# An Antibody Fv on the Helical Surface of a MarR Family Regulator

The surface covered by this binder has two parts. One is a helix and adjoining loop running from Glu43 to Gln56, and the other is a late helix that ends in a short tail, from Arg125 to Asp140. Acidic side chains are frequent here (Asp47, Asp52, Glu55, Asp129, Glu132), while the tail, with Leu135, Ala136, Pro137 and Leu138, is mostly greasy. The target is a MarR family winged helix-turn-helix transcriptional regulator from Streptomycetaceae, a member of a family of DNA-binding proteins.

Target sequence: MTGEDLLRLLVRTQIHLWEAADSALRDTHDLPLARYLPMRVIEQVPDCRIQDIAEQLAITNSGASQAVDKIERSGHAQRRPNPTDRRSSVVELTASGRELLDAAAKTLDQEMRRNLKVLPETARRQMADSLEALLAPLPD

The binder is an antibody Fv with a heavy chain (HC) and a light chain (LC), each numbered sequentially from its first residue.

Starting design: VH: EVQLQESGPGLVKPSETLSLTCTVSGFSRSFIIVSWVRQPPGKGLEWLGVMLSSGLTFYNSVFKSRLTISKDNSKNQVSLKLSSVTAADTAVYYCARQNLITGVLYYWGQGTLVTVSS VL: DIVLTQSPDSLAVSLGERATINCRASESLFRRGIEHLHWFQQKPGQPPKLLIYRADSRYSGIPDRFSGSGSRTDFTLTISSLQAEDVAVYYCHQARRVPYTFGGGTKVEIK

Modelled complex:
């Protein structure tokens, strides 16, 4: 297996799982996956800024800002001035945004378990290890 | 909101194993990445190792043969074991939550002093 | 291993004056658009507290008198107007690659 073969497998797998997750969230919560992922970053990163969302999701600052605009318009997040860096806003979830995030997380977990059931538990664990090692700053 | 608390014996005899636990609360749904850092009295900070949220571990090579980091998901605990301790291992031991992408140590426990003495 | 060299080892500064702390890395800390250099403050009897991450971003609740700058191998923490509560030891920290390392620390005192 070449590195180019592995890249193609990763791309196709990501597309397939994205479509499954996106459909499950839209069907149950009227929530696109493209909106769920930024909401999760806002919840995880203290004093979250647009740049933090862009970094965590590997998207542009413009793309992150547009996603936050949509989340704000739906009432699930709000921007507020950043008292420690006046050049940027802090993004926070509203109470309804946090409730939606929690409910959506359960739907995603069920959907991903269903899509990954072909893999033994040990293989799923090894896959998680590999993906984290590729993302973390562990450059060996 | 997020809290990390180190616990374990404050006194350990030379040649024995130092064993500490980091209890994590407030993030049952989030990936948690934990680093261990120690500080000998009056000295600087020394990174020991990290456990990624999947359970994969990386250690400072200085300690690798003596150091084990493990996880108990049922108790939301990350444990540190350091074998064959000497007086040089006397330190305050901290656990800290780490960001996956940046490696930033956002939240630190209060630390626990472990003294190695006969 | 990436070695972080802080200077000075200690610094005495009058209240209201500028304090400048340098951190030099033995190799570049830049990776995938991120400067993996972070600054911590530690007061006696307390754990380290994050001040600045990614070289120049202030953490939540950190006063604007703290600023970070630099890139690649040369980084600076600046306290524009030293306050009494800023007496502490300051550490730089790299998370570019394992093993993660800290600088030797800089003790800041009031002159």
């Amino acid at each position: 297996m070449t590195g180019e073969d592995l890249l193609r497998l990763l791309v196709r797998t990501q597309i397939h799982l994205w479509e499954a997750a996106d459909s499950a969230l839209r069907d149950t919560h009227d929530l696109p996956l493209a909106r769920y992922l930024p909401m999760r970053v806002i919840e995880q990163v203290p004093d979250c800024r647009i740049q933090d969302i862009a970094e965590q999701l590997a998207i542009t600052n413009s793309g992150a800002s547009q996603a936050v605009d949509k989340i704000e318009r739906s009432g699930h997040a709000q921007r507020r001035p950043n008292p420690t860096d006046r050049r940027s806003s802090v993004v926070e979830l509203t109470a309804s945004g946090r409730e939606l995030l929690d409910a959506a997380a359960k739907t995603l977990d069920q959907e991903m378990r269903r899509n990954l059931k072909v893999l033994p538990e040990t293989a799923r664990r090894q896959m998680a290890d590999s993906l984290e090692a590729l993302l973390a700053p562990l450059p060996d | 909101e997020v809290q990390l608390q180190e616990s374990g014996p404050g006194l350990v005899k030379p040649s024995e194993t130092l064993s500490l636990t980091c209890t994590v609360s407030g993030f049952s749904r989030s990936f948690i990445i934990v680093s261990w850092v120690r500080q000998p009295p009056g000295k600087g900070l020394e990174w020991l190792g990290v456990m990624l949220s999947s359970g994969l571990t990386f250690y400072n090579s200085v300690f690798k043969s003596r150091l084990t980091i493990s996880k108990d998901n049922s108790k939301n605990q990350v444990s540190l074991k350091l074998s064959s301790v000497t007086a040089a291992d006397t330190a305050v031991y901290y656990c800290a939550r780490q960001n996956l992408i940046t490696g930033v140590l956002y939240y630190w426990g209060q630390g626990t002093l472990v003294t190695v003495s006969s | 291993d990436i070695v972080l060299t802080q200077s000075p080892d200690s610094l005495a500064v009058s209240l209201g004056e500028r304090a400048t702390i340098n951190c030099r890395a033995s190799e570049s800390l830049f990776r995938r658009g991120i400067e993996h250099l972070h600054w911590f403050q530690q007061k006696p009897g307390q754990p380290p507290k994050l001040l600045i991450y990614r070289a120049d971003s202030r953490y939540s609740g950190i006063p604007d008198r703290f600023s970070g700058s630099g890139s690649r191998t040369d980084f600076t923490l600046t306290i524009s107007s030293l306050q009494a509560e800023d007496v502490a030891v300051y550490y730089c920290h790299q998370a570019r690659r394992v093993p993660y390392t800290f600088g030797g620390g800089t003790k800041v005192e009031i002159k």

In the starting model, the heavy chain lay mainly over the late helix and tail, where HC Ser54 hydrogen-bonded to Asp129 and Glu132. The light chain reached the earlier helix, where LC Arg54 formed a salt bridge with Glu55. All structures and effects described here were computed by a predictive model, and none has been tested by experiment.

1. The first mutant carried F58Y/G103A in the heavy chain, and its predicted binding was stronger than that of the starting design. Position 58 is in CDR-H2 and position 103 in CDR-H3. HC Phe58 had packed on Leu138; HC Tyr58 kept that contact and added Pro139. HC Gly103 had made only marginal contact with Pro137, whereas HC Ala103 packed against it. The added methyl group probably gave the proline more nonpolar surface to meet, but the two substitutions were not separated. Both were carried forward in the new parent sequence.

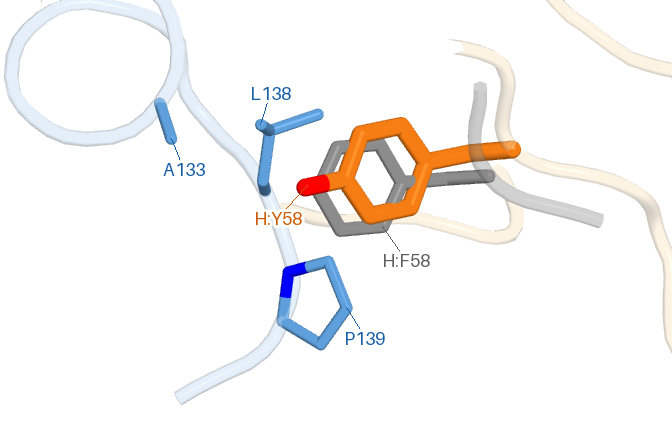
HC F58Y, with the old side chain in gray, the new one in orange and target residues Ala133, Leu138 and Pro139 in blue. These views use one predicted model apiece and draw its polar contacts as dashes; the text follows the consensus of the predictions, so the two can differ.

2. The substitution L52F, in CDR-H2 of the heavy chain, was predicted to boost binding. HC Leu52 had packed on Glu132 alone in the parent sequence; HC Phe52 touched Glu132, Ala136 and Leu138. The larger aromatic ring likely covered more of the greasy tail. There were small costs nearby, as HC Ser53 lost its side-chain hydrogen bond to Glu132 and HC Tyr58 its contact with Pro139. HC Phe52 became part of the parent sequence.

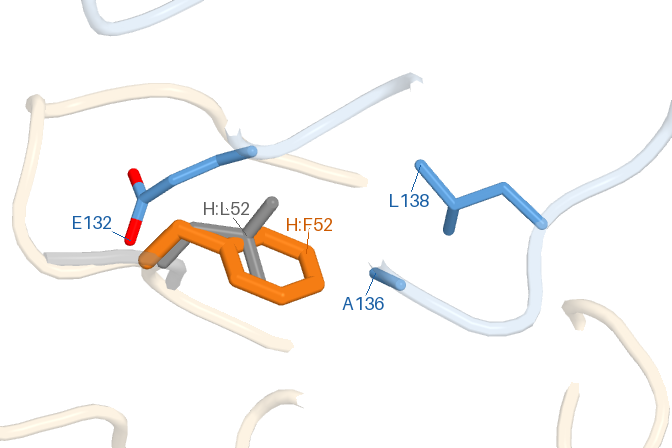
HC L52F beside target residues Glu132, Ala136 and Leu138.

3. Replacing the tyrosine at heavy-chain position 58 with histidine, Y58H, had a predicted effect close to neutral. HC Tyr58 had packed on Leu138, and so did HC His58. The unchanged contact agrees with the unchanged prediction, and suggests that a smaller aromatic ring can also serve here. The parent sequence kept its tyrosine.

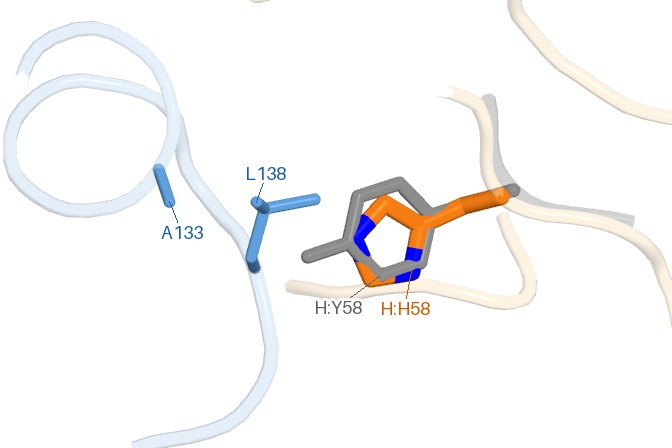
HC Y58H beside target residues Ala133 and Leu138.

4. R54Y, in CDR-L2 of the light chain, was predicted to be harmful. In the parent sequence LC Arg54 packed on Gln51 and Glu55 and formed salt bridges with Asp52 and Glu55. LC Tyr54 retained only a marginal contact with Glu55. Tyrosine carries no positive charge to answer the two acids, which probably contributed to the loss. Elsewhere, LC Arg31 lost a hydrogen bond to the backbone of Ala136, and LC Tyr53 lost one to Asp52. The parent sequence stayed as it was.

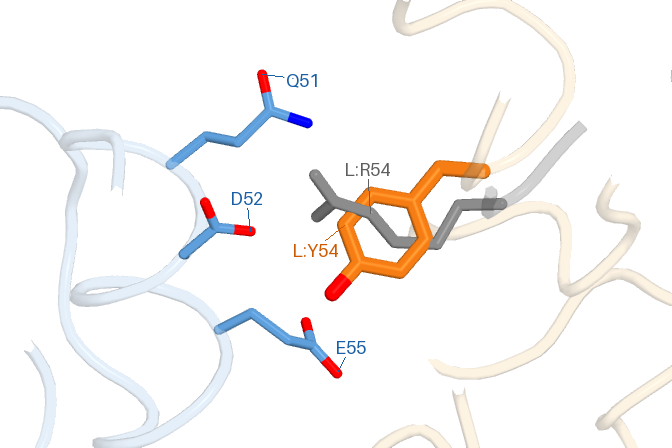
LC R54Y beside target residues Gln51, Asp52 and Glu55.

5. The next mutant joined Y106F in CDR-H3 of the heavy chain to S60D in CDR-L2 of the light chain, and the predicted effect was strongly negative. HC Tyr106 had packed on Pro46, but HC Phe106 held no steady contact with the target. LC Ser60 had packed on Asp47 and hydrogen-bonded to it; LC Asp60 hydrogen-bonded to Asn82 instead. An acid at position 60 would be expected to repel Asp47, which may explain the lost contact. How much each substitution contributed cannot be told, and neither was kept.

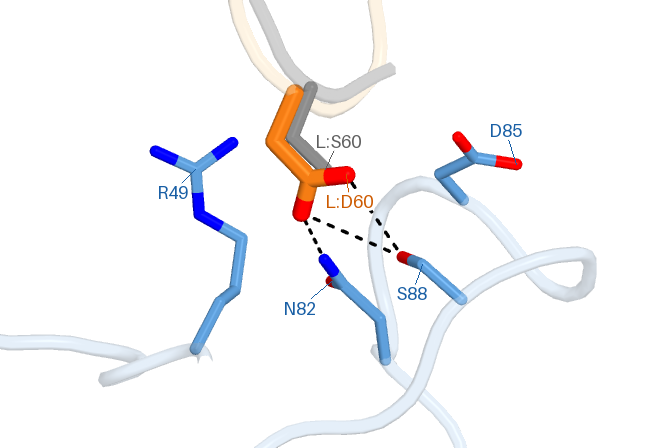
LC S60D with target residues Arg49, Asn82, Asp85 and Ser88, the old binder being laid onto the new pose.

6. With S54N, in CDR-H2 of the heavy chain, predicted binding was far weaker. HC Ser54 had packed on Ala128 and Asp129, and its side chain had hydrogen-bonded to Asp129 and Glu132. HC Asn54 hydrogen-bonded to the backbone of Asp129 and packed on Asp129 and Glu132, but lost Ala128 and the side-chain hydrogen bond to Glu132. The backbone hydrogen bond to Glu132 survived. Asparagine is also polar, so its greater size is the likelier problem. The parent sequence retained serine.

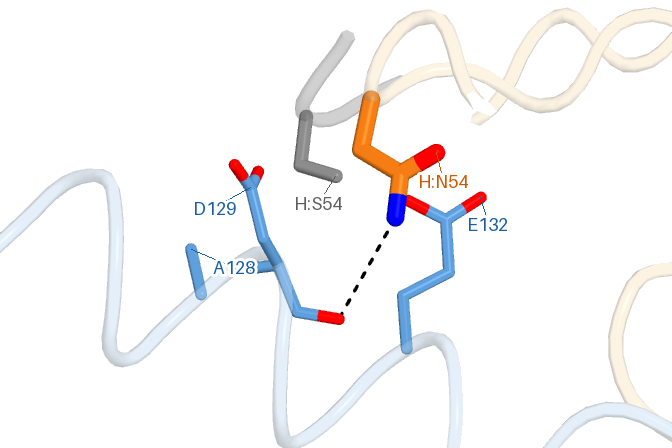
HC S54N beside target residues Ala128, Asp129 and Glu132.

7. N99D in CDR-H3 of the heavy chain, paired with R31A in CDR-L1 of the light chain, was predicted to diminish binding. HC Asp99 preserved the hydrogen bond that HC Asn99 had made to Gln56. LC Arg31 had hydrogen-bonded to the backbone of Ala136, while LC Ala31 had no steady contact with the target. Alanine's short, nonpolar side chain cannot replace that bond, a plausible source of the loss, although the pair was not tested apart. The parent sequence was unchanged.

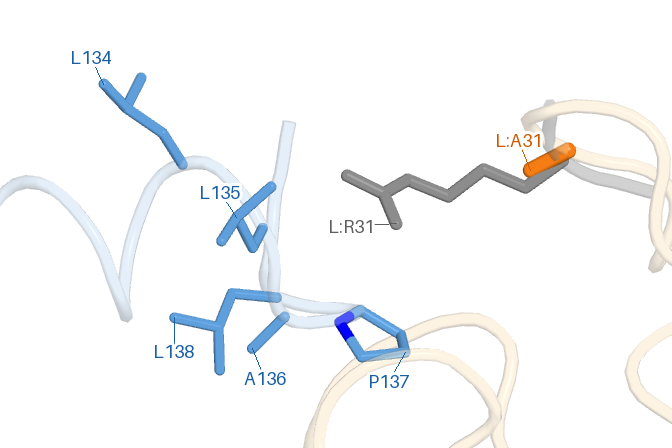
LC R31A beside target residues Leu134, Leu135, Ala136, Pro137 and Leu138.

8. The mutant Y58I/R96P, with its first substitution in CDR-H2 of the heavy chain and its second in CDR-L3 of the light chain, was predicted to be severely harmful. HC Tyr58 had packed on Leu138, but HC Ile58 found no steady contact. LC Arg96 had made slight contact with Pro137 and Leu138, and LC Pro96 packed on Pro137. HC Phe52 also lost Leu138. The shorter isoleucine may have failed to reach the tail, but the proline could equally have played a part. Neither substitution was carried forward.

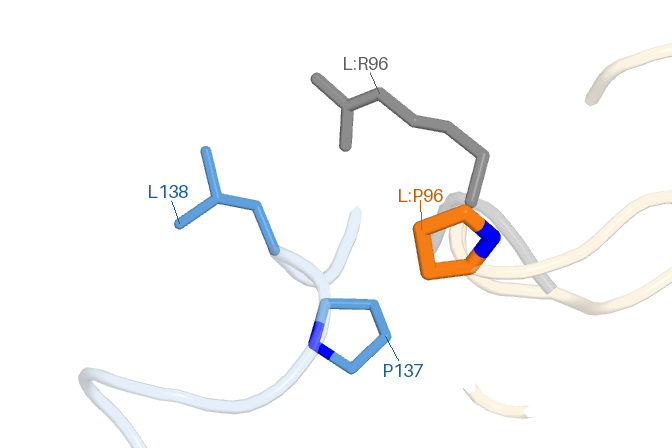
LC R96P beside target residues Pro137 and Leu138.

9. V98T, in CDR-L3 of the light chain, gave stronger predicted binding. LC Val98 had packed on Leu138 and Pro139, whereas LC Thr98 packed on Leu138 only. The two side chains are similar in size, but threonine is more polar. The contacts, which if anything shrank, do not explain the gain. LC Thr98 joined the parent sequence.

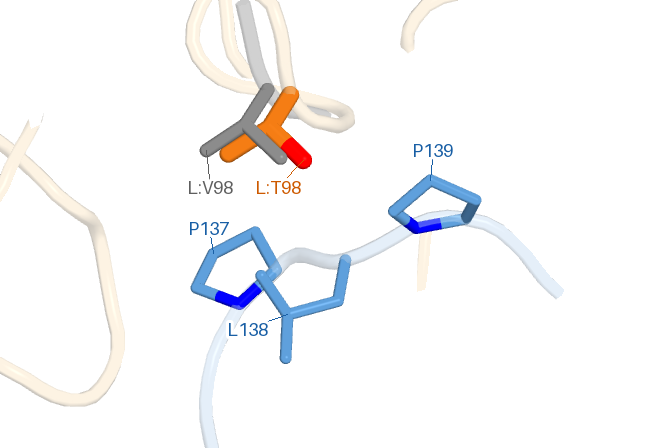
LC V98T beside target residues Pro137, Leu138 and Pro139.

10. The heavy-chain pair R29D/L100M, in CDR-H1 and CDR-H3, had a negative predicted effect. HC Arg29 had sat close to the target's Arg40, a pairing of like charges. HC Asp29 hydrogen-bonded to Gln44 but came close to Glu43, so one repulsion was probably exchanged for another. HC Leu100 had packed on Glu132, Leu135 and Ala136; HC Met100 kept the first two and lost Ala136. The effects of the two were not resolved, and the parent sequence remained in place.

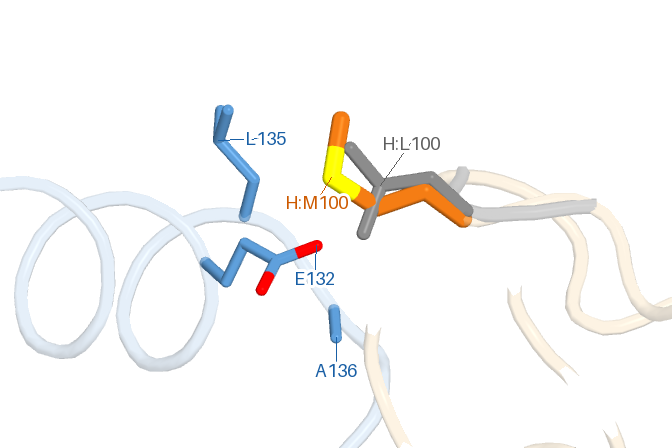
HC L100M beside target residues Glu132, Leu135 and Ala136.

11. F31Y in CDR-H1 of the heavy chain, combined with R54Q in CDR-L2 of the light chain, was predicted to be helpful. HC Phe31 had packed on Glu132; HC Tyr31 did the same and added a hydrogen bond to it, as its hydroxyl group allows. LC Arg54 had formed salt bridges with Asp52 and Glu55, which LC Gln54 replaced with a single hydrogen bond to Glu55. LC Ser57 gained a hydrogen bond to Gln51. The benefit belongs to the pair, as neither substitution was tried alone. Both entered the parent sequence.

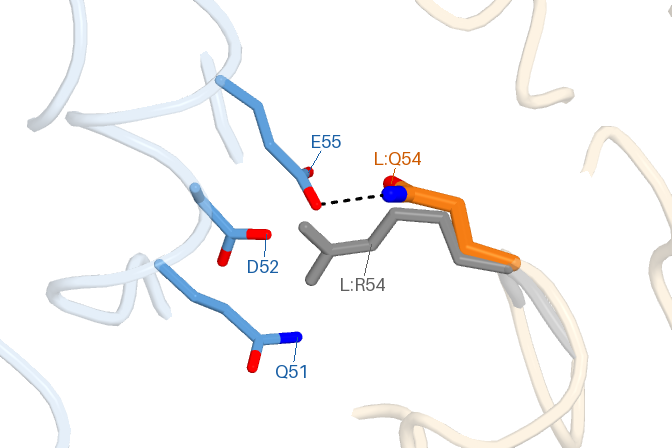
LC R54Q beside target residues Gln51, Asp52 and Glu55.

12. The mutant with F52L in CDR-H2 of the heavy chain and R31K in CDR-L1 of the light chain had far weaker predicted binding. HC Phe52 had packed on Glu132, Ala136 and Leu138, but HC Leu52 held only Glu132. LC Arg31 had hydrogen-bonded to the backbone of Ala136 and packed on Pro137. LC Lys31 instead hydrogen-bonded to the backbone of Leu138 and formed a salt bridge with Asp140. The smaller leucine probably covered less of the tail, but this mutant alone could not apportion the loss. The parent sequence was retained.

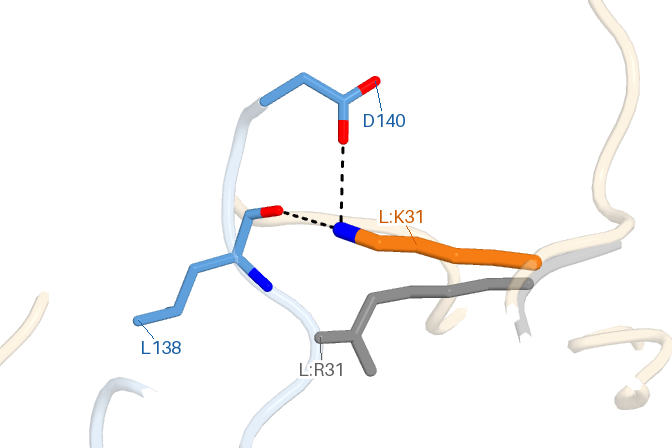
LC R31K with target residues Leu138 and Asp140, the old binder being laid onto the new pose.

13. F52L by itself, in the heavy chain, was also predicted to be strongly harmful. HC Leu52 packed on Glu132 and Ala136 but lost the contact with Leu138 that HC Phe52 had made. This substitution was therefore enough for a large predicted loss without any change at LC Arg31. Loss of the aromatic ring's broader nonpolar surface is the likely reason. HC Phe52 stayed.

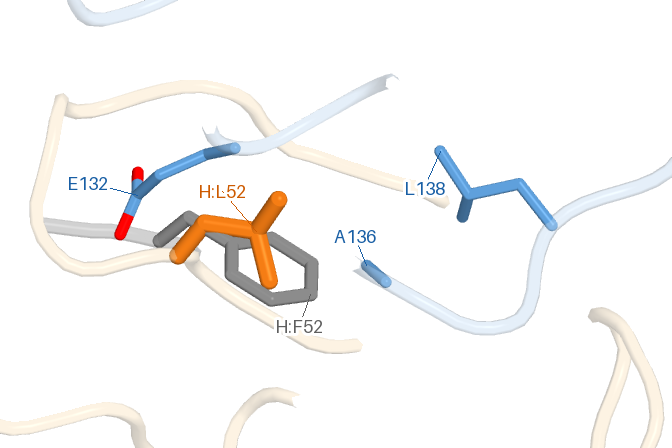
HC F52L beside target residues Glu132, Ala136 and Leu138.

14. Y58M, in CDR-H2 of the heavy chain, was predicted to be harmless, with binding about equal to that of the parent sequence. HC Met58 packed on Leu138 just as HC Tyr58 had. A long, flexible nonpolar side chain can apparently fill this role without an aromatic ring. The parent sequence kept tyrosine.

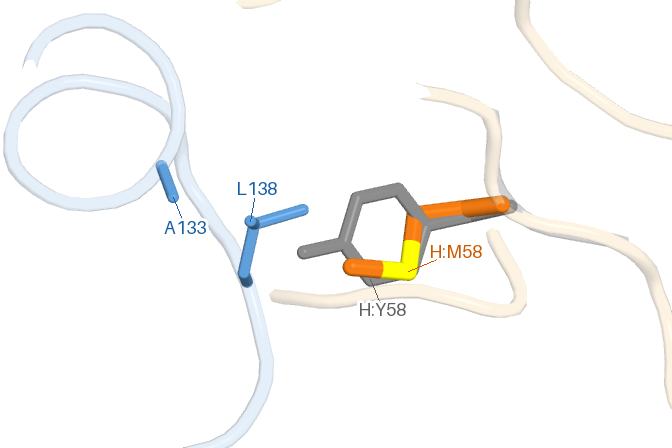
HC Y58M beside target residues Ala133 and Leu138.

15. A103V, in CDR-H3 of the heavy chain, was predicted to weaken binding. HC Val103 still packed on Pro137, as HC Ala103 had. The differences lay around it: HC Phe52 lost Glu132 and Leu138, and HC Asn99 lost its hydrogen bond to Gln56, although HC Thr102 gained one there. The bulkier valine may have disturbed its neighbors. The substitution was not adopted.

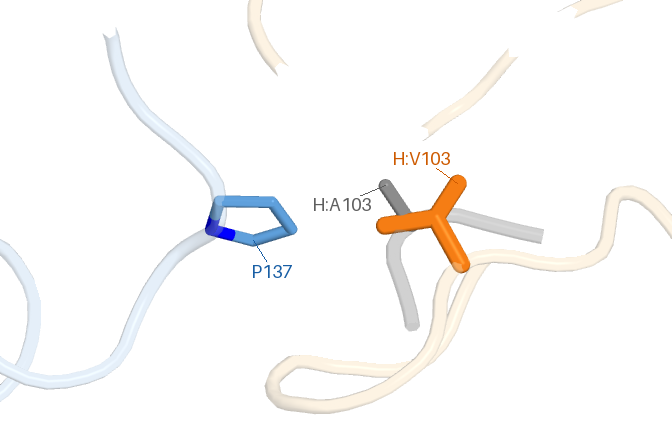
HC A103V beside target residue Pro137.

The best design overall was the parent sequence established by F31Y/R54Q. It differs from the starting design by F31Y, L52F, F58Y and G103A in the heavy chain and R54Q and V98T in the light chain, and its predicted binding was far stronger.

Final design: VH: EVQLQESGPGLVKPSETLSLTCTVSGFSRSYIIVSWVRQPPGKGLEWLGVMFSSGLTYYNSVFKSRLTISKDNSKNQVSLKLSSVTAADTAVYYCARQNLITAVLYYWGQGTLVTVSS VL: DIVLTQSPDSLAVSLGERATINCRASESLFRRGIEHLHWFQQKPGQPPKLLIYQADSRYSGIPDRFSGSGSRTDFTLTISSLQAEDVAVYYCHQARRTPYTFGGGTKVEIK

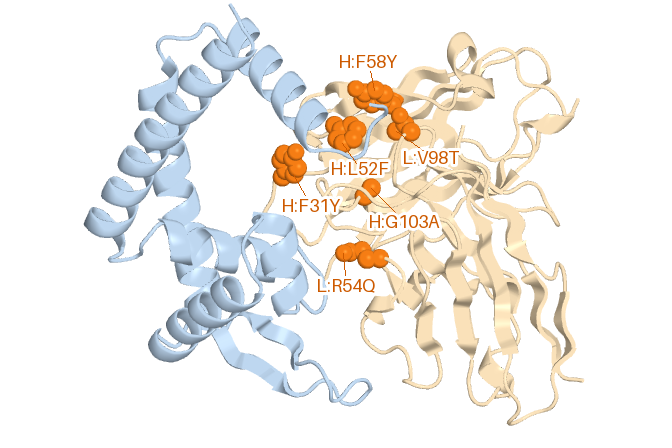
The whole final complex, with the target in pale blue, the binder in pale orange and the side chains that differ from the starting design as orange spheres.

What this target wants from a binder, as far as the predictions show, is a close nonpolar fit on the tail and well-placed polar groups over the acidic helices. The clearest requirement is at HC 52, where phenylalanine was favored over leucine in both directions of exchange. HC 58 is more permissive: tyrosine, histidine and methionine all reached Leu138 and ranked alike, while isoleucine did poorly in company with LC R96P. HC 54 favors small, polar serine over asparagine. At HC 103, alanine was preferred to valine; its advantage over glycine was seen only together with F58Y.

On the light chain, position 54 calls for a side chain that can engage Glu55 through polar groups or charge. Tyrosine was unfavorable there, while glutamine was accepted in a pair with HC F31Y, whose own hydrogen bond to Glu132 looks useful but unproven alone. Threonine was favored over valine at LC 98, for reasons the contacts leave open. The predictions advise against losing bulk at HC 52 or adding it at HC 54 and HC 103. More tentatively, they favor keeping LC Arg31 and avoiding an acid at LC 60 beside Asp47, since those losses came from paired substitutions.